Q: The target is a response regulatory domain-containing protein from Alphaproteobacteria.

Target sequence: MQVLIVESSPEIGRLWQRHLERQGMSVSLVAGQDEALQKLQTTAPDLIVLDLVLGDGSAFAIADYANYRHPDTRVIFTTNSSFFSDGSIFQHVANACAFLPKEVDPEDLTAMVEHYGKAAS

Starting minibinder sequence: MSRLAKFAEKILKEYKGYDGPRAKLYKFLIKKLLKLVKKAPKSKDLEKIIQEVRELLKIISNFPGIDKKTAKEYEKLVNEYVKELEKLKNQ

Folding the sequences together gives this model.
């Protein structure tokens, strides 16, 4: 399973990367939109773990590009914000499969990534 | 009503005829900003509300296709709004 993490906090991103790699996943970690789009030009991840609030760029631009370039790729958004927790944003982002708080237990993140990243028939 | 709320309402009116999926998402985000801005003066935790307004500003200001003048105006008005909220904290 190939996973792309887009997370501006290196501490959080490396924590999640280590947990996913322990489960045998191939993980790339980038900090913002430009790096994410460059990676998506050459790689089709099974799943993207995507910070909704980026310091540079837009999570929606990344999700749109992934949907266009890699229609089977799913997106799990992560956020500190409570105003999206009701799930209403799912109607606006076709490849989103989950929204998780950044405080999520890394084992719960790993389980969600395993669940949604297995797009096997 | 704050200048930020008036600006957000103006933008929603300008987008009234735009119904593509990204225009709908943009309007959805602005409506969330308006709700947050209207609740903030009554909030017991102004620091949390200020953080949420600034996070939503980052999402809106970086929205795909937004012109840089509009993004700068949001940033200016959010900064003014945050200063107004901080004055209420000192009552």

All structures and binding effects here are computed predictions, not experimental measurements.

What does E55D do to the binder?

A: Computed binding goes up. In the binder's third helix, E55 only grazes the target's V53, N80 and S81. The shorter aspartate rests against V53 and hydrogen-bonds to S81, suggesting that a compact residue fits better here. This mutant becomes the parent, the best design so far, on which further swaps are made and judged.

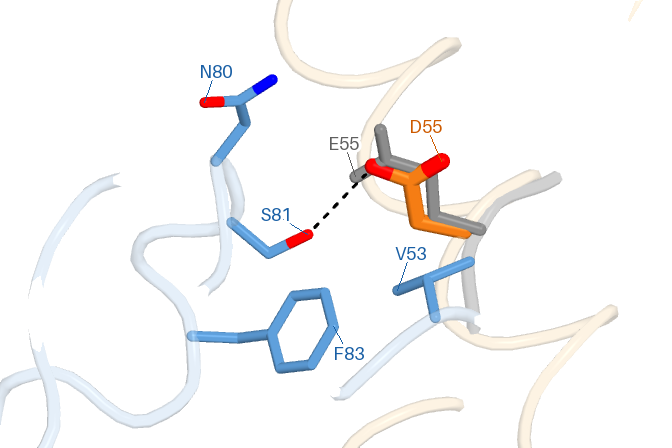
E55D is shown with the old side chain in gray, the new one in orange, and target residues V53, N80, S81 and F83 in blue. Each close-up shows one of several predicted models, with close polar atoms joined by dashes; the text counts only contacts that most of the models share.

Q: What about L36Y/L57G?

A: The pair raises computed binding, and both swaps join the parent. In the binder's second helix, tyrosine 36 lies against target F83, which the leucine only brushes. Position 57 has no lasting target contact before or after. The swaps come together, so neither can be given the credit.

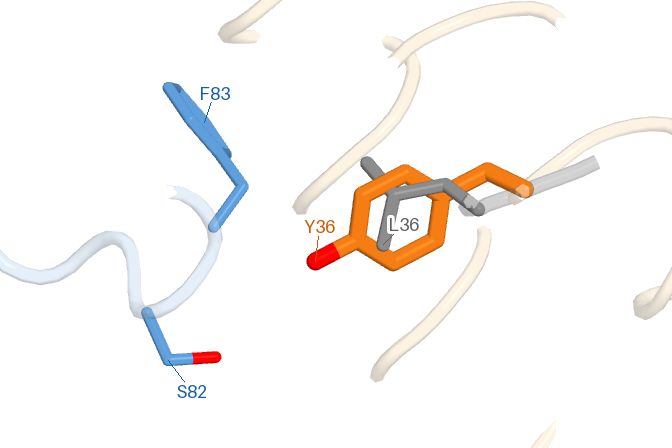
L36Y is shown beside target S82 and F83.

Q: How does Y36I/K87E compare?

A: Computed binding is about level, so the parent stays. Isoleucine keeps the contact with target F83, which suggests that position 36 needs no aromatic ring. Binder position 87, in the fourth helix, makes no stable contact with the target whichever charge it carries.

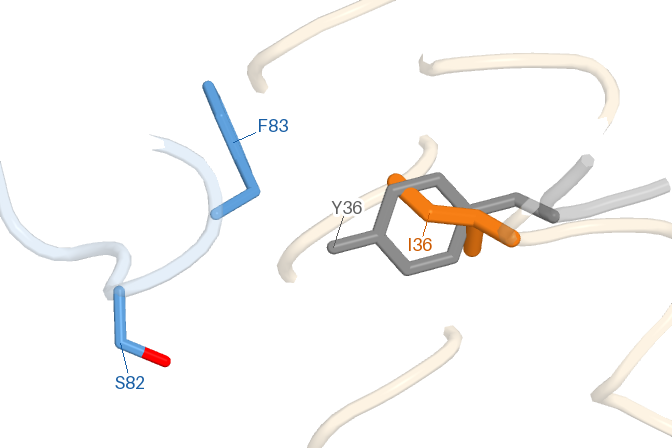
Y36I is shown with target S82 and F83.

Q: What happens with E52G/D55V?

A: Computed binding falls steeply. The parent's E52, in the third helix, lies against target S81 and S82 and hydrogen-bonds to the side chain and backbone of S82. Glycine gives all of that up and just skims target F83. Valine 55 still meets target V53 and F83 but cannot bond to S81. Losing polar contacts at both positions may be the cost, or glycine may loosen the helix; this mutant cannot separate the two swaps.

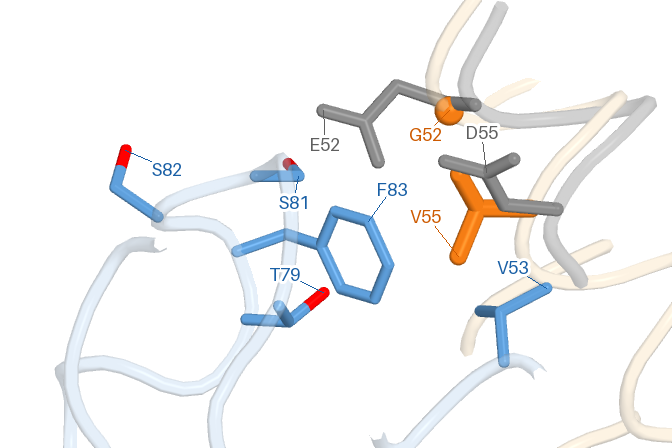
E52G/D55V is shown among target V53, T79, S81, S82 and F83.

Q: And L56Y?

A: It lowers computed binding. The binder's L56, also in the third helix, sits against target F83, and tyrosine reaches F84 as well. Meanwhile the neighboring binder residue D55 loses its hold on target S81 and F83. The larger ring may disturb the local fit by more than its added contact is worth.

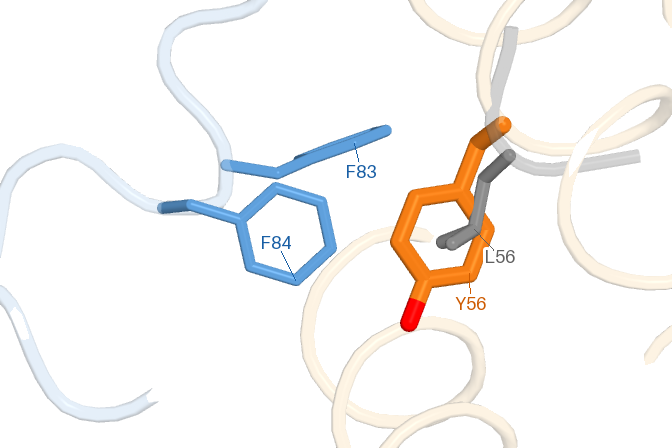
L56Y is shown next to target F83 and F84.

Q: What does I59F give?

A: A large drop in computed binding. The parent's I59 reaches from the third helix into a hydrophobic patch made of target L52, V53, F60 and F83. With phenylalanine, the binder cannot be placed reliably, so there are no new contacts to interpret. A rigid ring probably does not fit the space that the branched isoleucine fills.

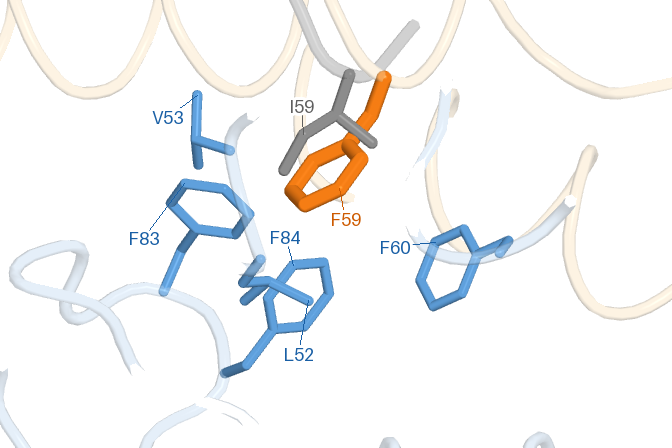
I59F is shown with target L52, V53, F60, F83 and F84.

Q: How about I59W at the same position?

A: Here too computed binding goes far down. Isoleucine's contacts with the hydrophobic patch give way to an uncertain binding arrangement. Tryptophan is bulkier still, which supports the idea that size and shape matter here as well as hydrophobicity.

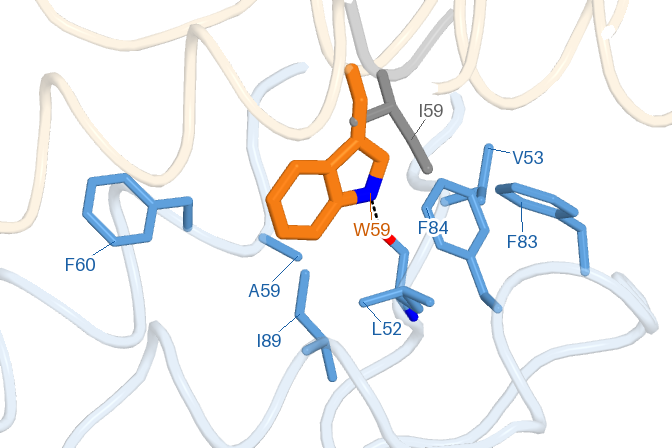
I59W is shown amid target residues including L52, V53, F60, F83 and F84.

Q: What is the effect of Y36S?

A: Computed binding hardly moves, and the parent keeps its tyrosine. Serine lets go of target F83, and the binder's E52 loses its hydrogen bonds to target S82. Both interactions therefore look dispensable in this setting, which casts doubt on tyrosine's contact as the reason for the gain with L36Y/L57G.

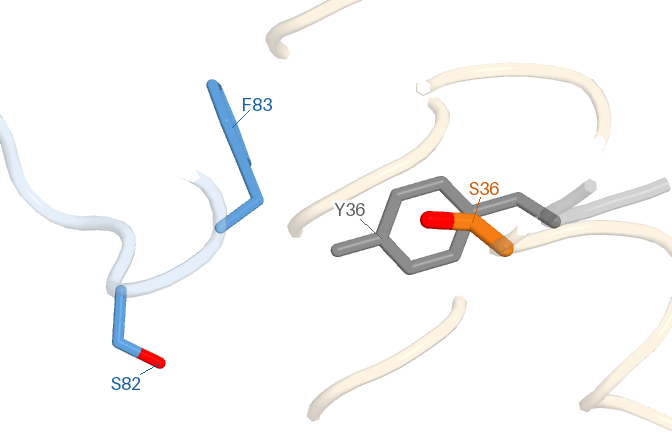
Y36S is shown near target S82 and F83.

Q: Where does L29F land?

A: Below the parent in computed binding. The binder's L29, in the second helix, touches target F84, and phenylalanine extends to F60 and F83 too. However, binder F28 slips away from target S88 and H92, and binder R22 sits less closely against target D64. The extra bulk may shift how this helix lies on the target.

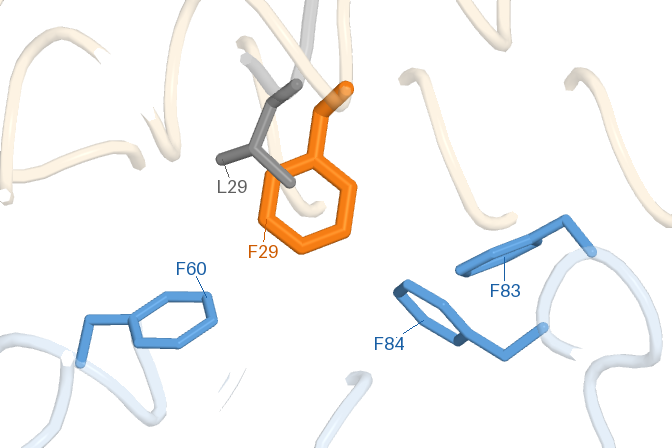
L29F is shown with target F60, F83 and F84.

Q: What does E84K do?

A: It leaves computed binding essentially unchanged and is not kept. Binder position 84 is in the fourth helix, and neither glutamate nor lysine engages the target from there, which may be why the charge reversal is tolerated.

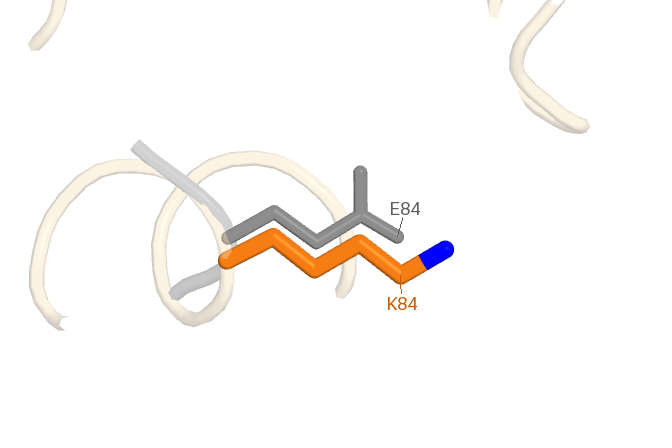
E84K is shown on the binder, with no target residue near enough to draw.

Q: And L29R?

A: Computed binding goes down sharply. The parent's leucine rests on target F84, whereas the mutant has no trustworthy predicted placement. A likely reason is that arginine brings a long, charged side chain into a hydrophobic spot, where shedding its surrounding water is costly.

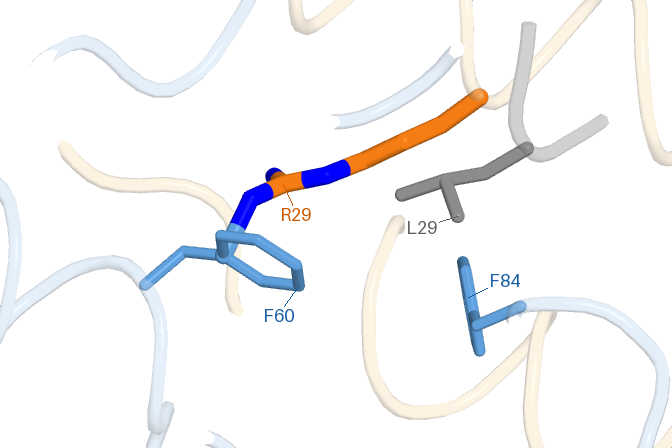
L29R is shown beside target F60 and F84.

Q: How does L56Q/I59Y fare?

A: This mutant loses a great deal of computed binding. Both parent residues touch target F83, and I59 also meets target L52, V53 and F60; the new complex is too uncertain to read. The result agrees with the other aromatic swaps at 59, although polar glutamine at 56 may contribute.

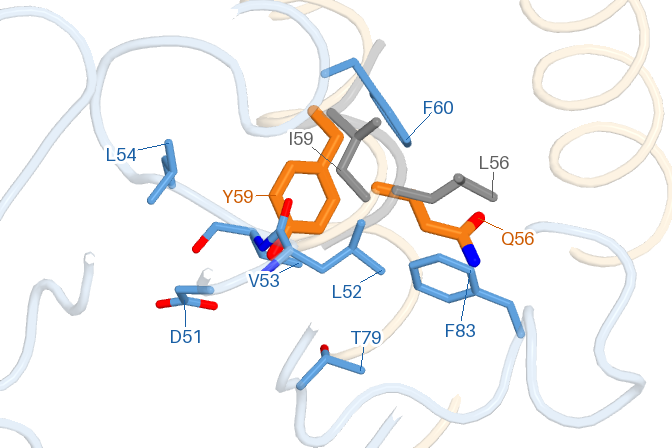
L56Q/I59Y is overlaid on the parent's pose, with target residues including L52, V53, F60 and F83.

Q: What comes of L56I/N62D?

A: Computed binding goes down. The parent's N62, in the third helix, nestles against target G57 and hydrogen-bonds to its backbone, while aspartate only skims target L54, G57 and S58. Aspartate lacks asparagine's hydrogen-bond donor, which could explain the lost bond. Isoleucine 56 keeps target F83 and adds F84, but binder D55 loses its contacts with target S81 and F83, as it does with L56Y. Either swap could be responsible.

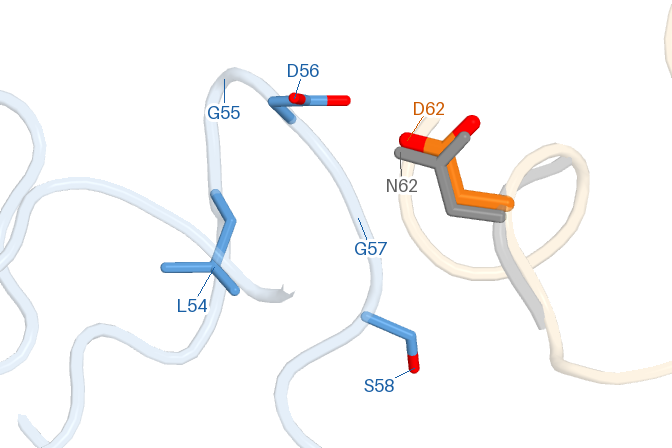
N62D is shown along the target stretch from L54 to S58.

Q: What about D55P?

A: Computed binding holds about steady, and the parent retains D55. Proline keeps the contacts with target V53 and F83 without the hydrogen bond to S81. This suggests that a compact fit counts for more at position 55 than that bond does.

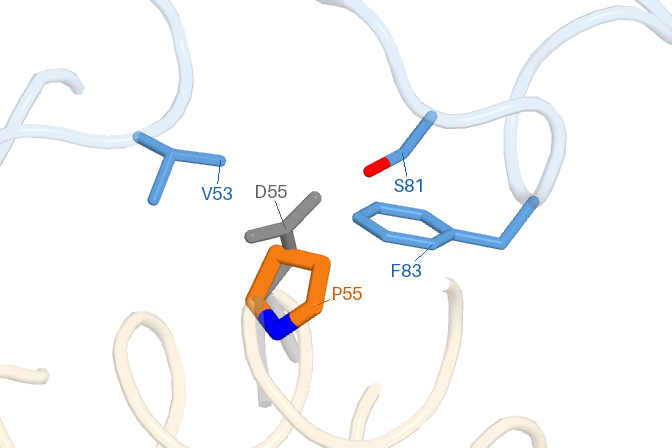
D55P is shown with target V53, S81 and F83.

Q: And the pair L29Y/D55I?

A: Computed binding drops heavily. In the parent, L29 meets target F84, and D55 meets target V53, S81 and F83, but the mutant yields no dependable complex to compare. Tyrosine would fit the pattern of larger residues faring poorly at 29, though isoleucine at 55 may share the blame.

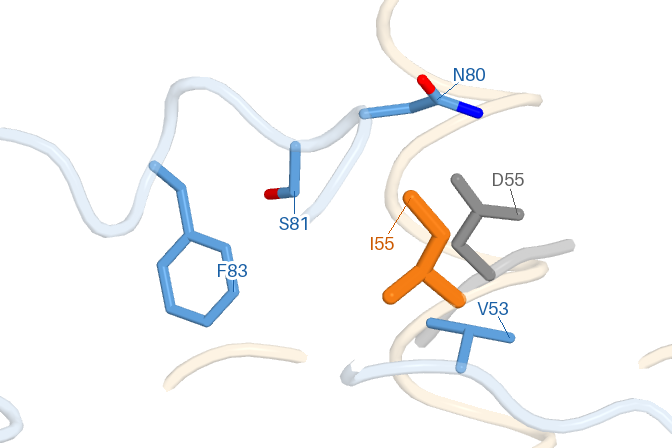
D55I is shown near target V53, N80, S81 and F83.

Q: What happens with F28T?

A: Computed binding rises, and this mutant becomes the parent. In the binder's second helix, F28 leans on target F84, S88 and H92, while threonine makes only glancing contact with H92. Elsewhere, binder K32 now lies against target F84, and binder E52 gains a hydrogen bond to the backbone of target F83, although binder R22 fits less snugly against target D64. Removing the ring may give the neighbors room to settle.

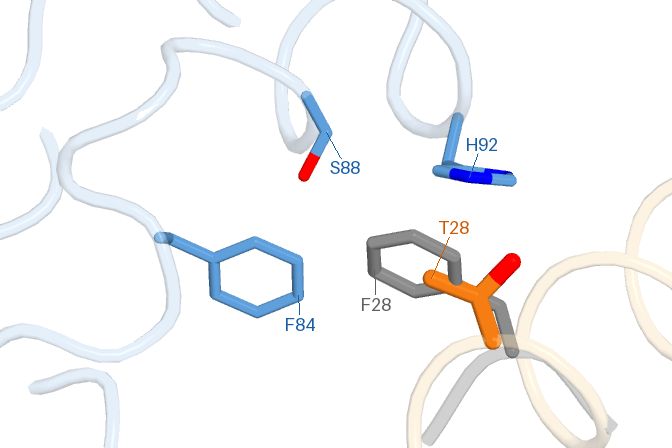
F28T is shown with target F84, S88 and H92.

Q: Which design is best overall?

A: The one carrying F28T/L36Y/E55D/L57G. Its computed binding is far above that of the start, and its interface is predicted with confidence.

Final sequence: MSRLAKFAEKILKEYKGYDGPRAKLYKTLIKKLLKYVKKAPKSKDLEKIIQEVRDLGKIISNFPGIDKKTAKEYEKLVNEYVKELEKLKNQ

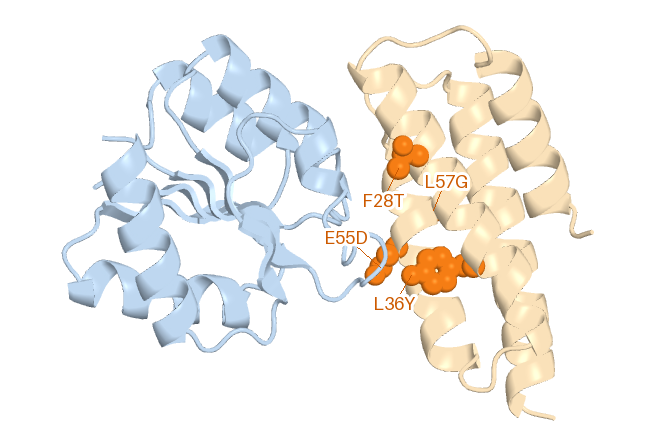
The whole final complex is shown with the target in pale blue, the binder in pale orange, and the side chains that differ from the start as orange spheres.

Q: What does this target want from a binder?

A: The predictions favor medium-sized aliphatic side chains against the target's L52, V53, F60, F83 and F84. The binder's I59 and L29 are the clearest cases, followed by L56. Its L25, K58, F63 and P64 extend the contact surface, though no mutant tests them.

Around that core, the favored design has polar partners: binder R22 and K32 form salt bridges with target D64 and D86, respectively, binder E52 bonds to target S82 and the F83 backbone, and binder N62 bonds to the backbone of target G57. Their individual worth is not isolated. The predictions also prefer a compact aspartate or proline at binder position 55 and threonine over phenylalanine at 28, while 36, 84 and 87 tolerate the swaps tried.

They argue against aromatic rings at 59, larger or charged residues at 29, tyrosine at 56, and removing the polar side chains at 52 and 55 together. On this surface, a bigger side chain can touch more of the target and still lower computed binding.